User: The target is a regulatory protein from Enterobacteriaceae.

Target sequence: MKTRADNNDAFPESGNVRMRQVVQFLAMSESSVYRLIKNTDFPRPVHLSSRLVVFDAAEIRQWQQRRTAIR

Starting minibinder: SIDIIYLLKDDGKIAKVEIPKDAKVNIFRDNGIYMVVIRYGDELAIYFLPEESAIKLLDFLKEKKYKNVEIYVNN

Predicted starting complex, target first:
Amino acid sequence: MKTRADNNDAFPESGNVRMRQVVQFLAMSESSVYRLIKNTDFPRPVHLSSRLVVFDAAEIRQWQQRRTAIR
Amino acid sequence: SIDIIYLLKDDGKIAKVEIPKDAKVNIFRDNGIYMVVIRYGDELAIYFLPEESAIKLLDFLKEKKYKNVEIYVNN
């Protein structure tokens, strides 16, 4: 008897996520995310180190829901 | 190897910017603010620079002969 879990890369509800996770969650290109950061109220990343940025997962989810909400 | 340059960010703080020689550098210019994205494998850095710092960075990348630099300009 086997159960398959299809969400082993699921986007968390809170905490830090990397660009790769954001891109997969939003189904966008990385370039599209850069344009969102530049042109909209998209959550800005923060540096954990000089060569590592992260996003807040809750902020990403909230931003996505604002975009898909009916007026 | 890694080149290092210190740049003033748009928030007034100095960033130690580390740029591996084979990194991909994308620069997005909009309304006097430059968003600089530096990618090397799984490593990613994103900086928001005023124009003076962005020019300093571009001159540095040219002097160091970086080959993987793209600039995107919005008018």
């Amino acid at each position: 008897m086997k159960t398959r879990a299809d969400n082993n890369d699921a986007f968390p509800e809170s905490g830090n996520v990397r660009m790769r996770q954001v891109v997969q969650f939003l189904a966008m290109s990385e370039s599209s995310v850069y344009r969102l950061i530049k042109n909209t109220d998209f959550p800005r990343p923060v540096h954990l180190s000089s060569r590592l940025v992260v996003f807040d997962a809750a902020e990403i989810r909230q931003w996505q829901q604002r975009r898909t909400a009916i007026r | 190897s890694i080149d290092i340059i210190y740049l003033l960010k748009d928030d007034g703080k100095i960033a130690k910017v580390e740029i591996p020689k084979d990194a991909k550098v994308n620069i997005f210019r909009d309304n006097g603010i430059y968003m600089v994205v530096i990618r090397y494998g799984d490593e990613l850095a994103i900086y928001f620079l005023p124009e003076e710092s962005a020019i300093k960075l571009l001159d540095f990348l040219k002097e160091k002969k970086y080959k993987n630099v793209e600039i995107y300009v919005n008018n």

Model: All structures and the effects of every change are inferred from computer predictions, not measured.

User: What happens if the binder takes N to F at position 26, D to Q at position 42 and I to Y at position 46?

Model: The modelled interface deteriorates. In the starting design, our baseline, binder I46 rests against target P45 and V53, binder D42 has a backbone hydrogen bond with target R18, and binder N26 has no steady partner. The variant cannot be placed reliably, so its contacts are unknown, but tyrosine may crowd the isoleucine's site.

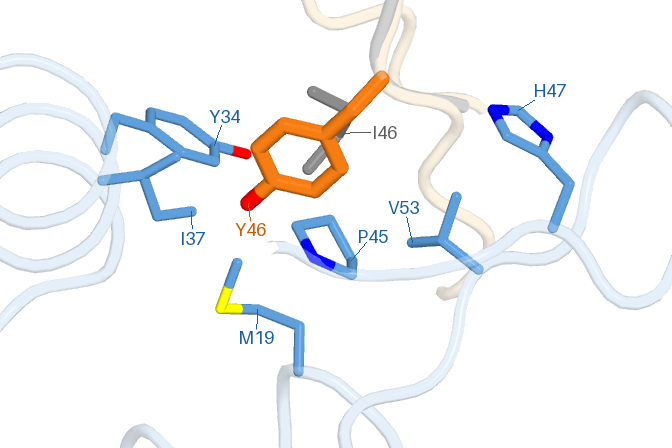
I to Y at position 46, overlaid on the earlier pose, with the old side chain gray, the new orange, and target residues including P45 and V53 blue. Here and below, any dashes link polar atoms that lie close in one sampled model; the text goes by what most predictions agree on, which may be fewer bonds.

User: What about V to I at position 37 with L to A at position 44?

Model: This variant is predicted to bind far worse. Binder V37 normally touches target Y34, while binder L44 meets target M19 and V53 and pairs backbones with target R51 to V53. No dependable pose emerges, perhaps because alanine buries too little surface to support that pairing.

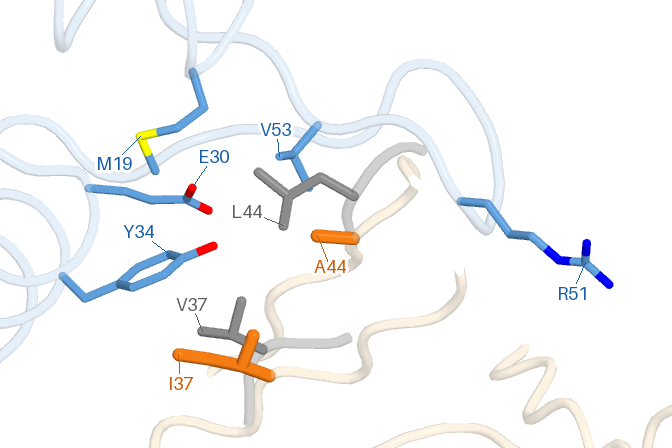
L to A at position 44 and V to I at position 37, near target M19, Y34 and V53.

User: And R to Y at position 39 with L to G at position 44?

Model: The predicted effect is strongly negative, leaving the pose uncertain. Tyrosine cannot reproduce binder R39's salt bridge to target E30. Glycine removes the side chain facing target M19 and V53 and probably loosens the strand. Either could be responsible.

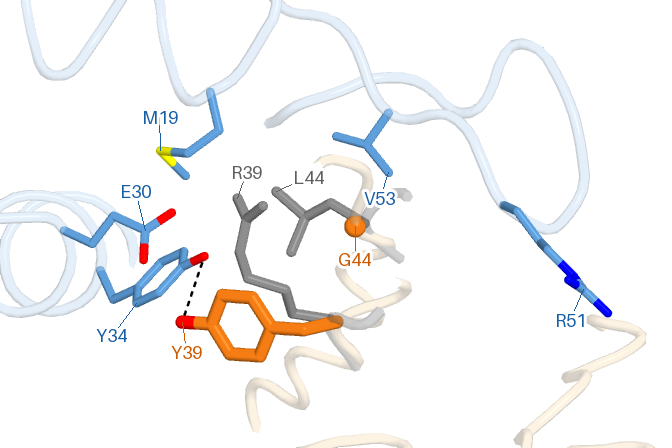
L to G at position 44 and R to Y at position 39, near target M19, E30 and V53.

User: How does V to L at position 37 with E to Y at position 43 fare?

Model: The modelled interface deteriorates sharply, with no trustworthy placement. Binder E43 pairs its negative charge with target R51, which neutral tyrosine cannot do. Leucine may also fit differently from valine against target Y34.

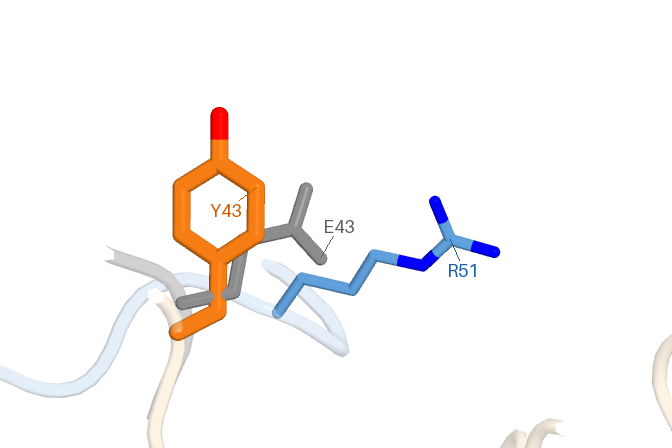
E to Y at position 43, beside target R51.

User: Consider D to E at position 42, I to Y at position 46 and F to D at position 48.

Model: Predicted binding is much worse, and the new contacts are unresolved. Binder F48 lies against target I37 and R44. Aspartate might suit the arginine's charge, but it gives up the ring covering the nonpolar isoleucine. The other two changes may add to the damage.

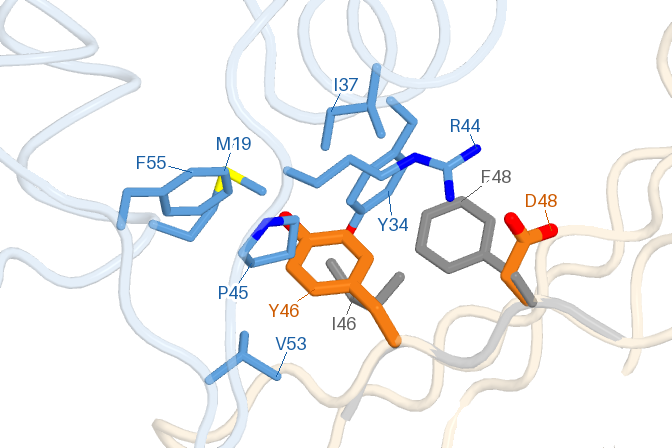
I to Y at position 46 and F to D at position 48, overlaid on the earlier pose near target I37, R44 and P45.

User: What does R to I at position 39 with F to Y at position 48 do?

Model: It has a large negative predicted effect, and the binder finds no convincing position. Isoleucine forfeits the charge pairing with target E30, while tyrosine's hydroxyl may be awkward to bury near target I37.

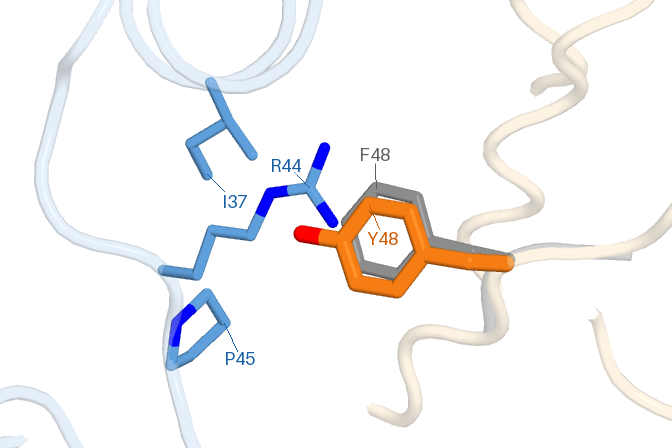
F to Y at position 48, near target I37, R44 and P45.

User: How about M to V at position 35 with V to M at position 37?

Model: Predicted binding is essentially unchanged, so the baseline stays. Both new side chains still touch target Y34, although position 35 loses target I37. Elsewhere the binder gains contacts with target K38 and sheds some with P45 and V53. The gains and losses plausibly cancel.

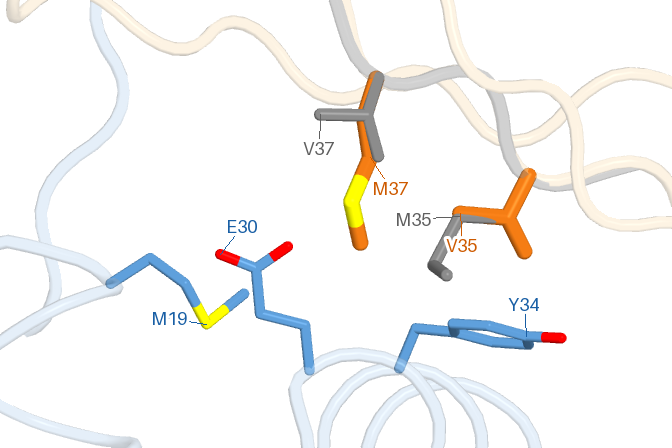
M to V at position 35 and V to M at position 37 near target Y34, with the old binder overlaid on the new pose.

User: And D to L at position 30 with Y to L at position 47?

Model: The variant is predicted to bind worse, in an uncertain orientation. Binder D30 sits against target K38, and binder Y47 leans on target H47 while hydrogen bonding to the target backbone at S50. Leucine offers neither charge nor hydroxyl, which may explain the decline.

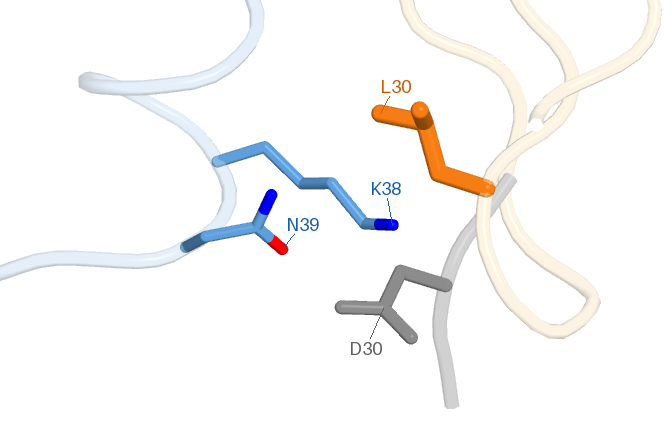
D to L at position 30, beside target K38 and N39.

User: What comes of I to V at position 2, I to G at position 33 and N to Q at position 75?

Model: The modelled interface improves, and all three enter the baseline. Binder V2 settles against target R51, which I2 only grazes, while binder E18 loses its packing there. Positions 33 and 75 have no steady target contact before or after. Glycine might relax its loop, but no single change can be credited.

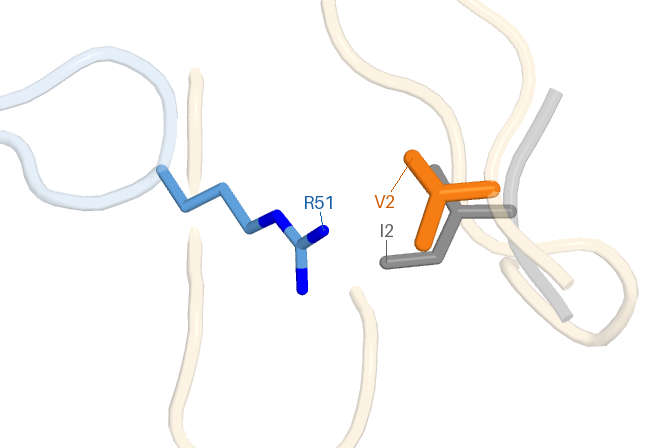
I to V at position 2, beside target R51.

User: Take F to Y at position 28, M to S at position 35 and F to G at position 48.

Model: The modelled interface deteriorates greatly, leaving no reliable pose. Binder F28, M35 and F48 together cover target Y34, I37 and K38 along a helix. Serine and glycine probably strip away much of that nonpolar cover, and the tyrosine's effect cannot be separated.

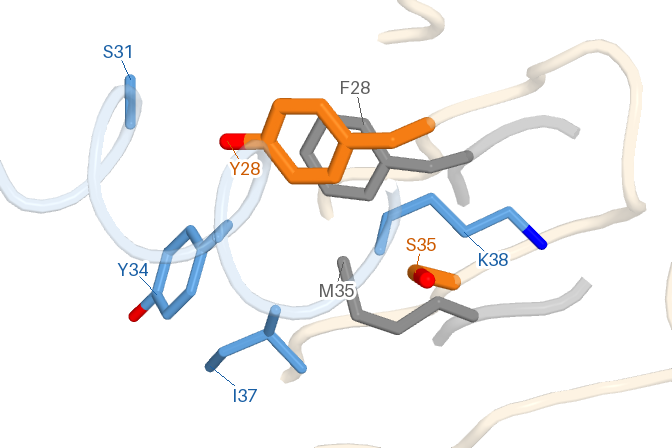
F to Y at position 28 and M to S at position 35, near target Y34, I37 and K38.

User: What about R to D at position 29 with R to S at position 39?

Model: This pair is predicted to bind much worse, and its placement is unclear. Binder R29 only brushes target K38, so losing the salt bridge from binder R39 to target E30 seems the likelier cause, though the charge reversal could matter too.

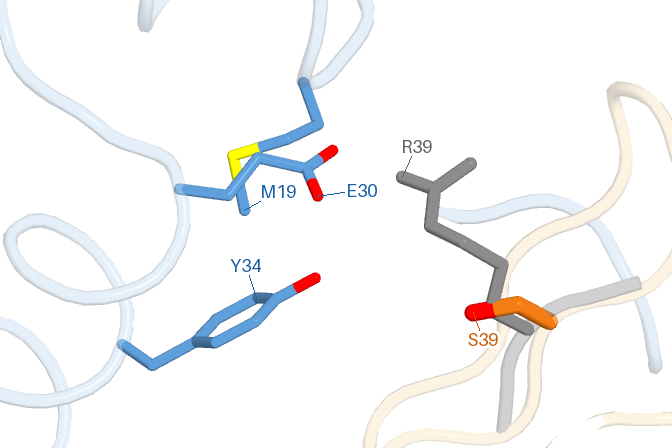
R to S at position 39, near target M19, E30 and Y34.

User: And D to E at position 30 with F to Y at position 48?

Model: The predicted effect is severely negative, although both changes are conservative. Glutamate lengthens the side chain beside target K38, and tyrosine adds a hydroxyl near target I37 and R44. Without a credible pose the cause is unclear. Both variants carrying binder Y48 fare badly, but neither isolates it.

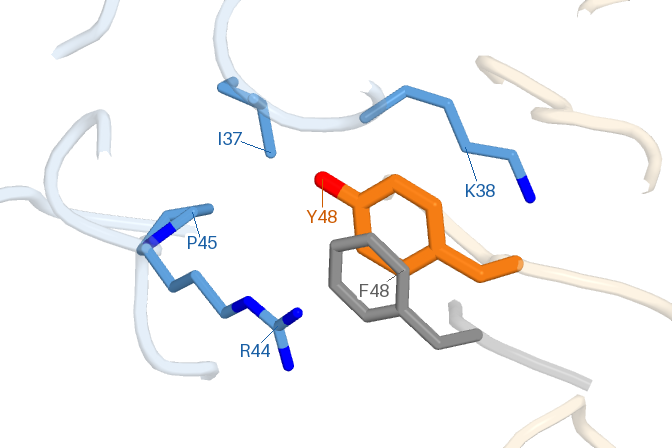
F to Y at position 48, near target I37, K38 and R44.

User: How does D to W at position 30 with I to H at position 46 compare?

Model: Far worse binding is predicted, with no settled arrangement. Histidine is more polar than isoleucine and may suit target P45 and V53 poorly, while tryptophan may be too bulky beside target K38.

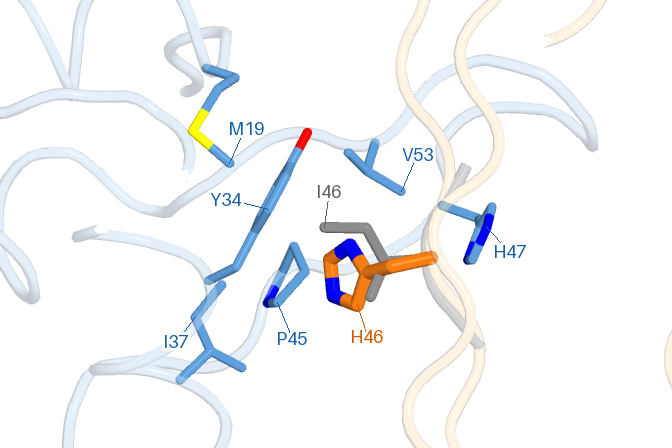
I to H at position 46, overlaid on the earlier pose near target P45 and V53.

User: What does L to E at position 8 with P to V at position 20 do?

Model: The predicted effect is positive, and both join the baseline. Position 8 still lacks a steady target contact, and binder V20 grazes target R51 as the proline does. Binder K16 gains a backbone hydrogen bond with target S50 as binder E18 loses its bond there. That exchange does not clearly explain the gain.

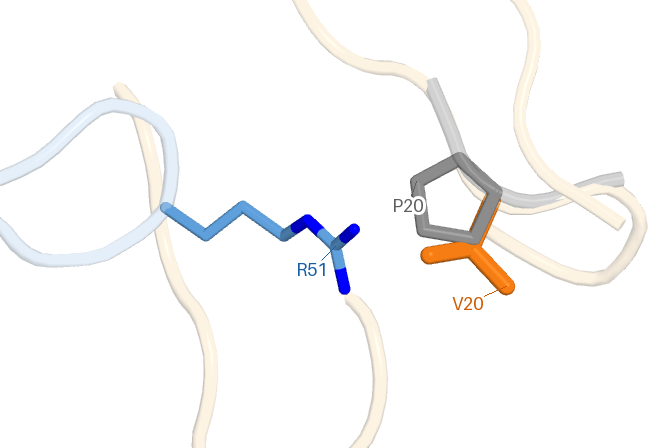
P to V at position 20, beside target R51.

User: And D to E at position 10 with N to T at position 26?

Model: This variant is predicted to bind better and becomes the baseline. Binder E10 forms a salt bridge with target R44, whereas D10 has no steady partner, so the extra reach plausibly helps. Binder T26 drops a faint contact with target Y34, and its contribution is unknown.

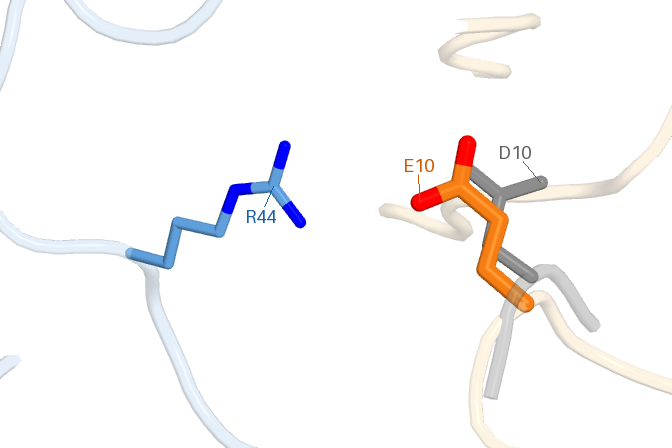
D to E at position 10, beside target R44.

User: What about R to M at position 39 with Y to Q at position 47?

Model: The modelled interface deteriorates markedly, so neither is kept. Binder M39 touches target Y34 instead of pairing with target E30. Binder Q47 hardly reaches target H47 and lacks the hydrogen bond to target S50. Binder E10 also loses target R44, and binder I46 loses target V53, suggesting the disruption spreads.

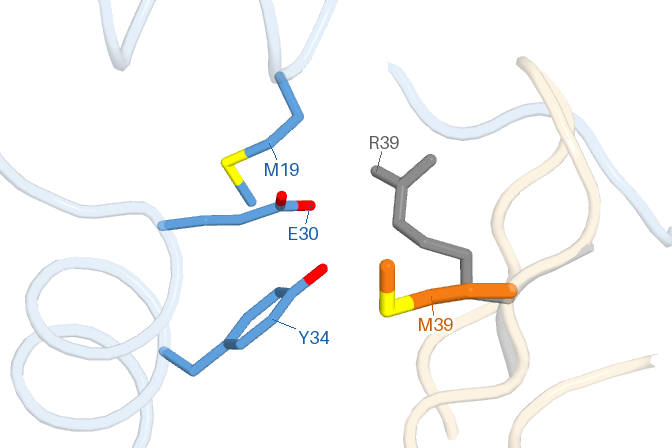
R to M at position 39, near target M19, E30 and Y34.

User: Which design is best overall?

Model: The current baseline, which is predicted to bind far better than the start. It carries V2, E8, E10, V20, T26, G33 and Q75.

Its sequence: SVDIIYLEKEDGKIAKVEIVKDAKVTIFRDNGGYMVVIRYGDELAIYFLPEESAIKLLDFLKEKKYKNVEIYVNQ

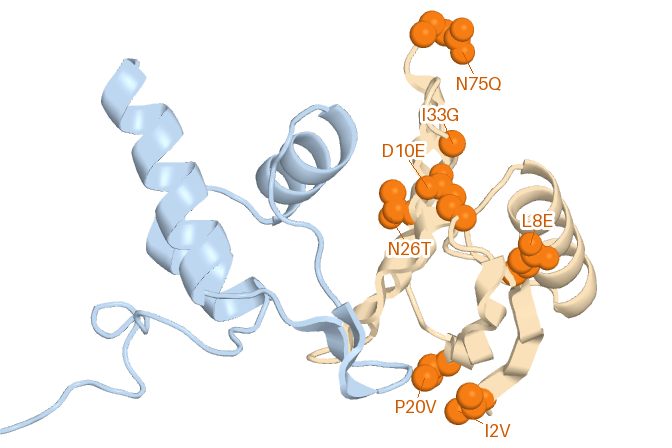
The whole final complex, with the target pale blue, the binder pale orange and side chains that differ from the start as orange spheres.

User: What does this target want from a binder?

Model: The predictions favor a binder strand that pairs with target R51 to V53, with nonpolar L44 and I46 covering target M19, P45 and V53. Hydrophobic binder residues at 28, 35, 37 and 48 cover the target helix around Y34 and I37, and binder Y47 supplies a ring for target H47 and a hydrogen bond to target S50.

Around that core they favor complementary charges: binder R39 for target E30, and acidic binder E10 for target R44, D42 for target R20, and E18 and E43 for target R51.

They disfavor variants that shrink binder L44, neutralize R39 or E43, or replace D30, I46, Y47 or F48, although these changes always come with others, so individual blame is an inference. The predicted gains come from adjusting the periphery while leaving the core intact.